How does a protein grip a surface where greasy side chains, charges and exposed backbone lie side by side? The greasy parts favor burial, while each polar group that gives up its water needs a partner in return. That is the problem at this site of strands, helices and loops on a putative pre-16S rRNA nuclease from an unclassified Candidatus Omnitrophota bacterium.

Here is the target: MRRLGLDIGKVRIGVSISDEEGIIAFPLETLKHVSKDKDISAIRKIVEDRNVGEVIIGLPLDMKGTPGVEARHILDFTEELKKNISQDVKVWDERLSTLQIERDLINHDISRSNRRKNIDKLAAQLILQSYLDSVGRTSDDI

And here is our starting binder, a nanobody: DVQLVESGGGLVQPGGSLRLSCAASESNFRLNVYAWYRQGPGEQRELVAVITQLGSTLYADSVKGRFTISRDNAKNMVYLLMSNLRPEDTAVYYCNRVGSRPWGQGTQVTVSS

Structure prediction before any mutation:
């Protein structure tokens, strides 16, 4: 099935999408945060327009696994999103995707060059790809 | 399709302890984030504790230091150890996969002298 990945940030939401078979993740777009309701409406439209079967939301923790204020907000967003779509919604610990390390490397590069909005959809791609790889590996673990 | 069954509730005196259990019947248990929620009389359901795939935890401020969430991936179980219970902890407690729509029946915890 096709899957959607979300990196929910303070200012922007990074969006990634898989192929129809759910094997490879691609960056799709970056949504500007407006309000919870408008963000959810934008995600619902993508889910419907692209025939998405499942949505994966990254849960940010530091490298020691300590949840911050951002983790609580994302859990609240997850609850609201599931009320507004029929597709399954899952939360994915971002440490499973090396995303924390990649964010540190990206931030170093950002200090040298002007920023691009692509960072958020690349983070969403890493989250989704990690999930897709784990689902495929779980099928083989039997 | 996924069914979570809560158990271990009961009547307990203030300051007492109780261990709640949550049995999941799903093949991808270790890939999911689980949480305990509670709903007091006339109140909305609230998040109590969360445990991630890697065992990291998040607690509501009202229970931090008193409650401990844990998981057993071999048995597909989620637990909530509740210590130093107070009357305001009285609620129906629910276990669920974060992002899942259906709720179980829950387990009643009553803290009364």
């Amino acid at each position: 099935m096709r899957r959607l990945g979300l990196d929910i940030g303070k200012v922007r939401i990074g969006v990634s999408i898989s192929d129809e078979e759910g094997i490879i993740a691609f960056p799709l777009e970056t949504l500007k945060h407006v309000s919870k309701d408008k963000d959810i409406s934008a995600i619902r439209k993508i889910v419907e327009d692209r025939n998405v079967g499942e949505v994966i939301i990254g849960l940010p923790l530091d490298m020691k696994g300590t949840p911050g204020v951002e983790a609580r907000h994302i859990l609240d967003f997850t609850e609201e999103l599931k009320k507004n779509i029929s597709q399954d919604v899952k939360v994915w610990d971002e440490r499973l995707s090396t995303l924390q390390i990649e964010r540190d490397l990206i931030n170093h590069d950002i200090s040298r060059s002007n920023r691009r909005k692509n960072i958020d959809k690349l983070a969403a791609q890493l989250i989704l790809q990690s999930y897709l790889d784990s689902v495929g590996r779980t099928s083989d673990d039997i | 399709d996924v069914q979570l069954v809560e158990s271990g509730g009961g009547l307990v005196q203030p300051g007492g302890s109780l261990r709640l259990s949550c049995a999941a019947s799903e093949s991808n248990f270790r890939l999911n984030v689980y949480a305990w929620y509670r709903q007091g009389p006339g109140e909305q359901r609230e998040l109590v504790a969360v445990i991630t795939q890697l065992g990291s935890t998040l607690y509501a401020d009202s229970v931090k230091g008193r409650f401990t969430i844990s998981r057993d991936n071999a048995k597909n179980m989620v637990y909530l150890l509740m210590s130093n219970l107070r009357p305001e902890d009285t609620a129906v407690y629910y276990c669920n996969r974060v992002g899942s729509r259906p709720w179980g029946q829950g387990t009643q915890v009553t803290v009364s002298s």

Every structure and binding outcome here is a prediction, with no affinity measurement behind it. Residues are numbered sequentially along each chain, without an antibody numbering scheme. Each round edits the incumbent, the best binder so far, and is judged against it.

We begin in CDR3 with R97->H, and predicted binding is sharply reduced. Arginine forms a salt bridge with target D88, hydrogen bonds to the backbone of V89 and rests against K90. With histidine, the binder cannot be placed reliably. A shorter, mostly neutral side chain probably cannot do those jobs.

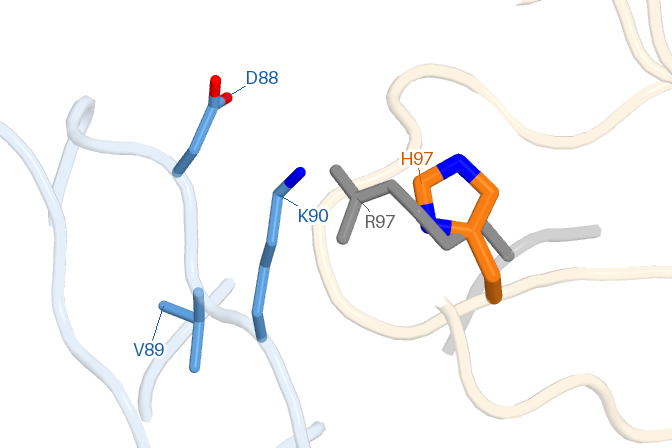
R97->H, with the old side chain in gray, the new one in orange, and target D88, V89 and K90 in blue. Dashes in these pictures mark polar contacts in a single prediction; the description keeps to bonds found in a majority of the models.

Further along that loop, R101->K is predicted to improve binding. Arginine hydrogen bonds to the backbone of target K82 and I85. Lysine keeps the I85 bond and lies against K82 and S86, so its slimmer tip may fit better while preserving the charge. K101 joins the incumbent.

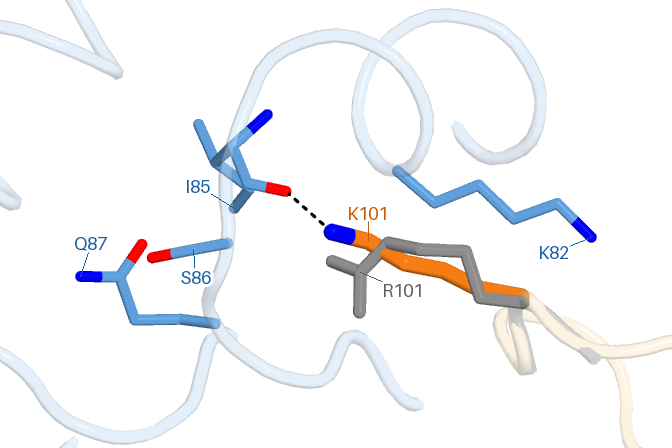
R101->K beside target K82, I85, S86 and Q87.

Next comes G99->N, which greatly reduces predicted binding. This CDR3 glycine only grazes target T78, K82, D88 and V89, yet asparagine leaves no dependable bound arrangement. Light contact need not mean spare room.

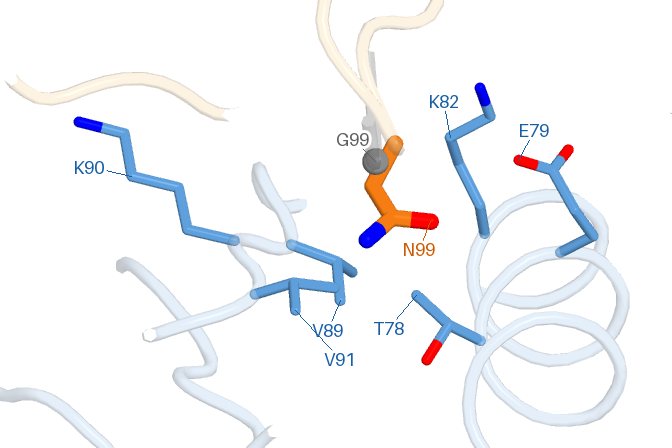
G99->N among target T78, E79, K82, V89, K90 and V91.

At the same position, G99->Y is predicted to impair binding severely. Again, glycine's glancing contacts give way to an uncertain placement. Both rounds suggest that the loop needs either the absence of a side chain or a backbone shape that glycine adopts easily.

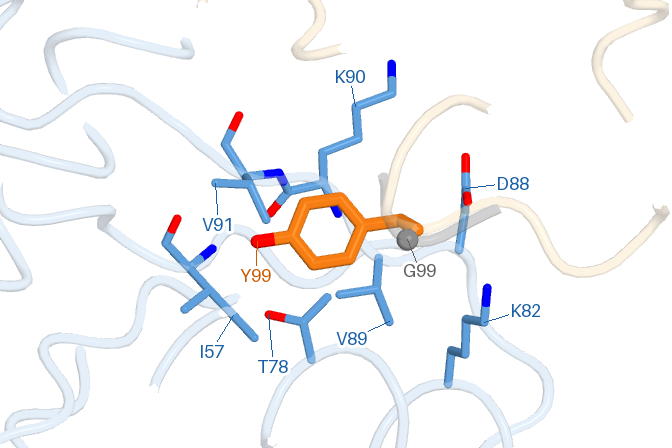
G99->Y laid onto the incumbent's pose, with target I57, T78, K82, D88, V89, K90 and V91.

We move to CDR2 with S56->Y, and predicted binding is much reduced. Serine sits against target G65 and hydrogen bonds to R95. Tyrosine leans on L61 and R95 without that bond, while binder L58 loses its contacts with target P67 and R72. The ring seems to displace its neighbors.

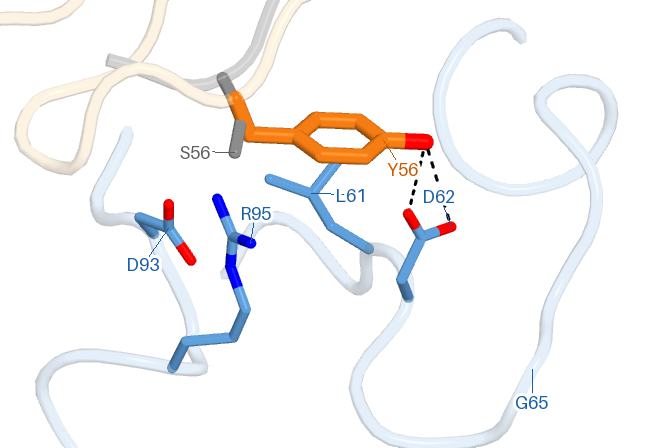
S56->Y near target L61, D62, G65, D93 and R95.

T52->Q, also in CDR2, brings a large reduction in predicted binding. Threonine nestles against target D93 and hydrogen bonds to it, whereas the glutamine variant has no trustworthy position on the target. Glutamine can donate hydrogen bonds too, but presumably carries its donor too far out.

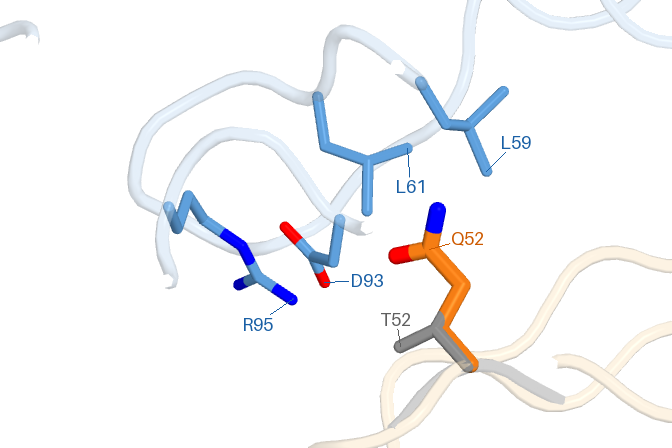
T52->Q superimposed on the incumbent's pose, with target L59, L61, D93 and R95.

What about T52->M? Predicted binding is reduced. Methionine still touches target D93 and reaches L59 and L61, but the hydrogen bond is gone, and binder S56 comes away from target G65. The added hydrophobic contact apparently does not repay those losses.

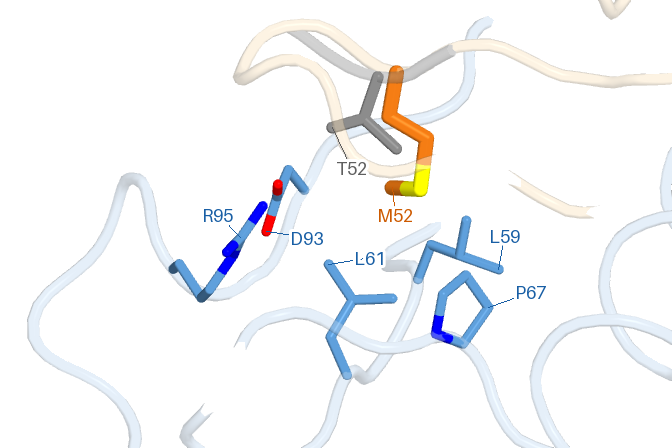
T52->M with target L59, L61, P67, D93 and R95.

Back in CDR3, K101->D is predicted to impair binding. Lysine's contacts with target K82, I85 and S86 dwindle to a brush with K82. Aspartate is short and cannot donate a hydrogen bond to a backbone carbonyl, as lysine and arginine both can, which likely explains the loss.

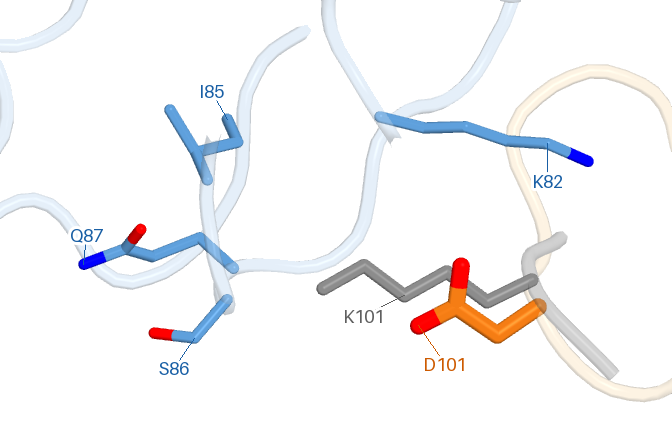
K101->D beside target K82, I85, S86 and Q87.

With L58->I in CDR2, predicted binding is improved. Both isomers touch target P67, but isoleucine exchanges contact with R72 for contact with L75. Moving the branch point plausibly gives this greasy side chain a better matched partner at no cost in bulk. We carry I58 forward alongside K101.

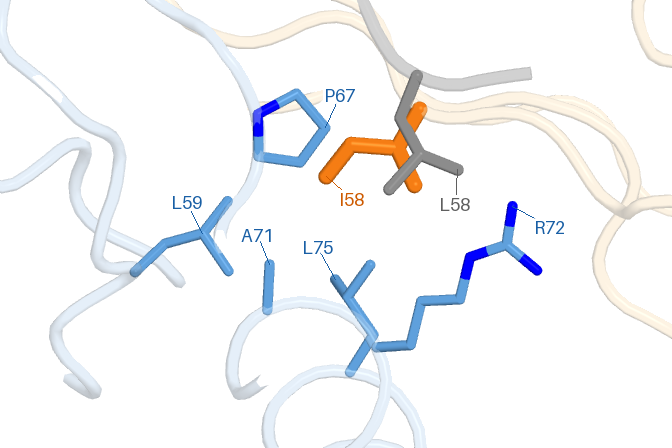
L58->I among target L59, P67, A71, R72 and L75.

The next round makes Q53->V, and predicted binding is strongly reduced. This CDR2 glutamine hydrogen bonds to the backbone of target V91 and D93 while lying against W92 and L96. Valine retains only L96, and binder T52 loses its hold on target D93 as well. Glutamine may therefore anchor this stretch of the loop to the target's strand.

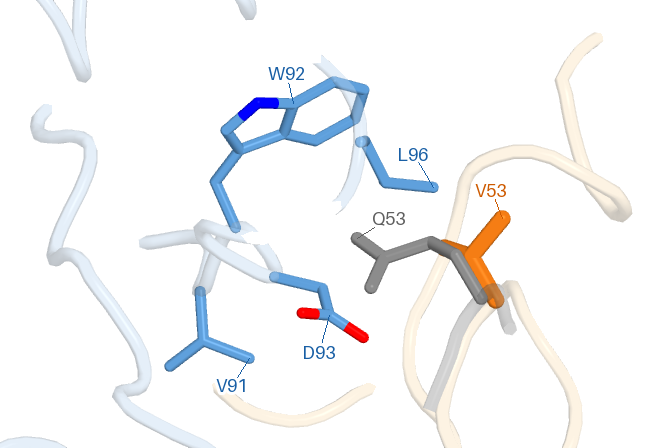
Q53->V facing target V91, W92, D93 and L96.

In CDR1, Y34->W is predicted to improve binding. Neither ring makes lasting contact with the target, so the contacts do not explain this result. An effect on the nanobody's own packing is possible, but that is conjecture. The incumbent now carries W34, I58 and K101.

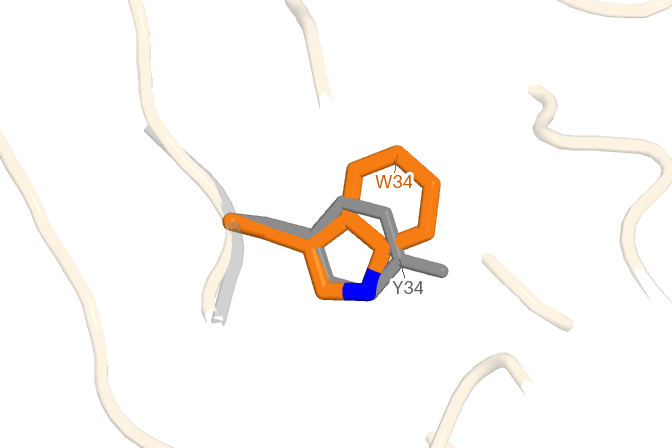
Y34->W, with no target residue close enough to be drawn.

We return to CDR3 for R97->K, and predicted binding is heavily reduced. Arginine's bonds to target D88 and V89 disappear, leaving lysine's positive charge near that of target K90. A new backbone hydrogen bond between binder G99 and target V89 does not compensate. Taken with histidine, this suggests that the site needs arginine's reach and forked tip, beyond charge alone.

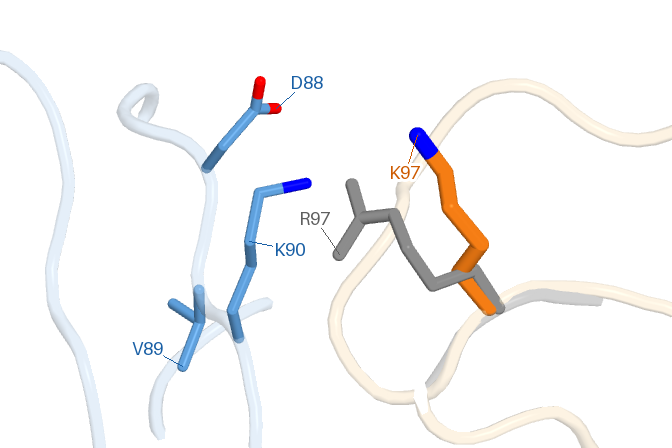
R97->K alongside target D88, V89 and K90.

L54->E in CDR2 is predicted to impair binding greatly. Leucine rests on target R95 and L96, and with glutamate no convincing complex emerges. An acid might look like a natural partner for R95, but leucine probably covers the nonpolar stem of that arginine together with L96, a costly place to bury a charge.

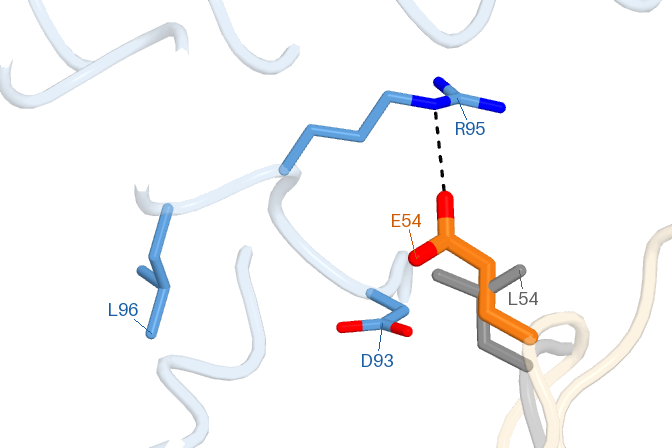
L54->E next to target D93, R95 and L96.

Now take N28->F in CDR1: predicted binding is reduced. Asparagine hardly reaches target T138, whereas phenylalanine settles against it, and binder L31 gains contact with target V135. These added contacts leave the loss unexplained.

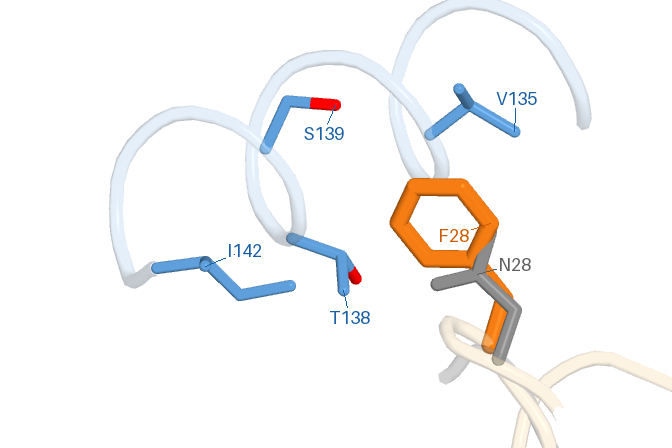
N28->F near target V135, T138, S139 and I142.

In CDR2, I58->F is predicted to impair binding. The ring keeps isoleucine's partners, target P67 and L75, and adds L59, L61 and A71. Touching more of the patch need not mean fitting it better, and a rigid ring may crowd a space suited to a smaller, branched side chain.

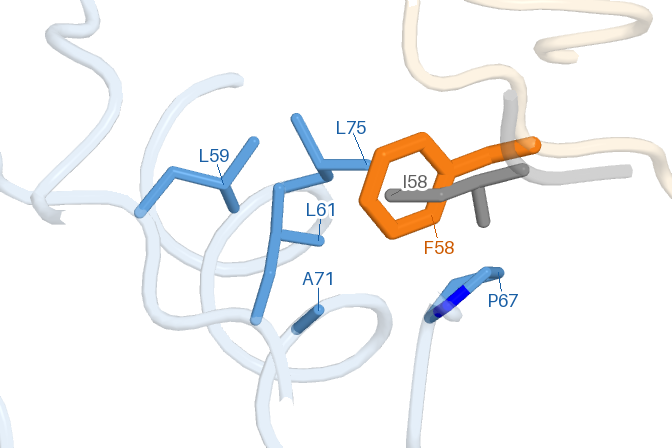
I58->F among target L59, L61, P67, A71 and L75.

With T52->I, predicted binding is sharply reduced. Isoleucine branches as threonine does and touches target L61 and D93, but offers D93 no hydrogen bond. Every replacement tried here is larger and lacks the hydroxyl, which points to a need for a compact donor. Why methionine costs less is unclear.

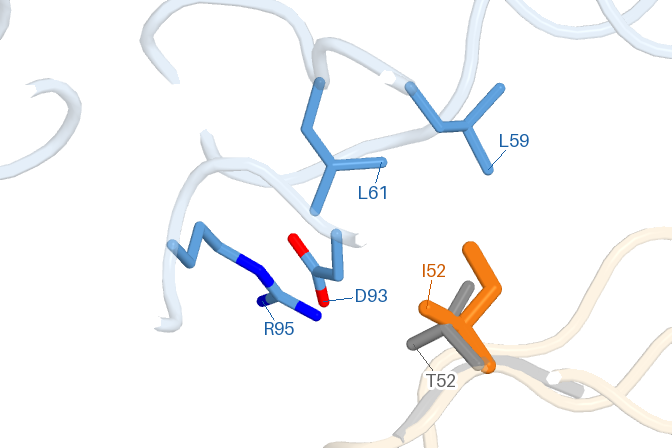
T52->I with target L59, L61, D93 and R95.

Next door, Q53->Y is predicted to impair binding severely. Glutamine's bonds to the backbone of target V91 and D93 vanish, along with its contact with W92, and tyrosine merely skims L96. As with valine, the likely cause is the loss of an amide that can both donate and accept hydrogen bonds at a suitable distance.

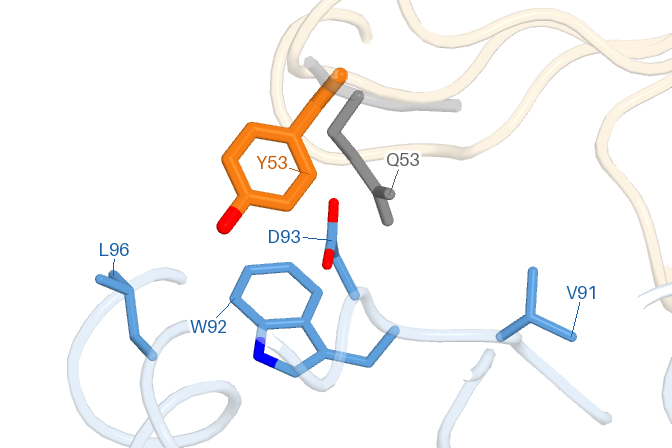
Q53->Y facing target V91, W92, D93 and L96.

The best design overall is therefore Y34->W + L58->I + R101->K. Its predicted binding is greatly improved over the start, and its interface is modelled with confidence.

Here is its sequence: DVQLVESGGGLVQPGGSLRLSCAASESNFRLNVWAWYRQGPGEQRELVAVITQLGSTIYADSVKGRFTISRDNAKNMVYLLMSNLRPEDTAVYYCNRVGSKPWGQGTQVTVSS

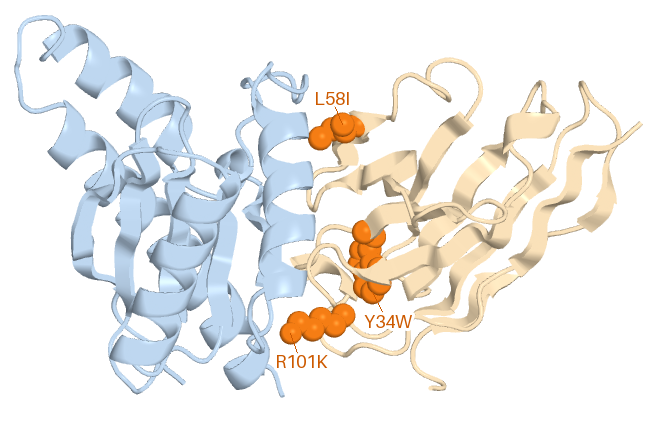
The whole final complex, with the target in pale blue, the binder in pale orange, and the side chains changed by Y34->W + L58->I + R101->K as orange spheres.

So what does this target want from a binder? The predictions favor precisely placed polar groups along the target stretch from D88 to D93. On the binder, that means arginine at 97 for target D88 and the V89 backbone, glutamine at 53 for the V91 and D93 backbone, and threonine's compact hydroxyl at 52 for D93. They also favor a small serine at 56 beside target G65 and R95, glycine at 99, and lysine at 101 for the backbone around target I85.

Around those bonds, the predictions favor moderately sized hydrophobic side chains: binder L54 on target R95 and L96, and binder I58 on target P67 and L75. Binder W34 is preferred without any steady contact. In the final model, binder L31, V33 and V98 add packing around target V91 and W92, and framework Y37, L47 and D61 meet target E79, L75 and R72 respectively, though no round tests these positions.

The predictions argue against acids at binder positions 54 and 101, aromatic bulk at 28, 56 and 58, a side chain at 99, and giving up a well placed hydrogen bond for more greasy contact.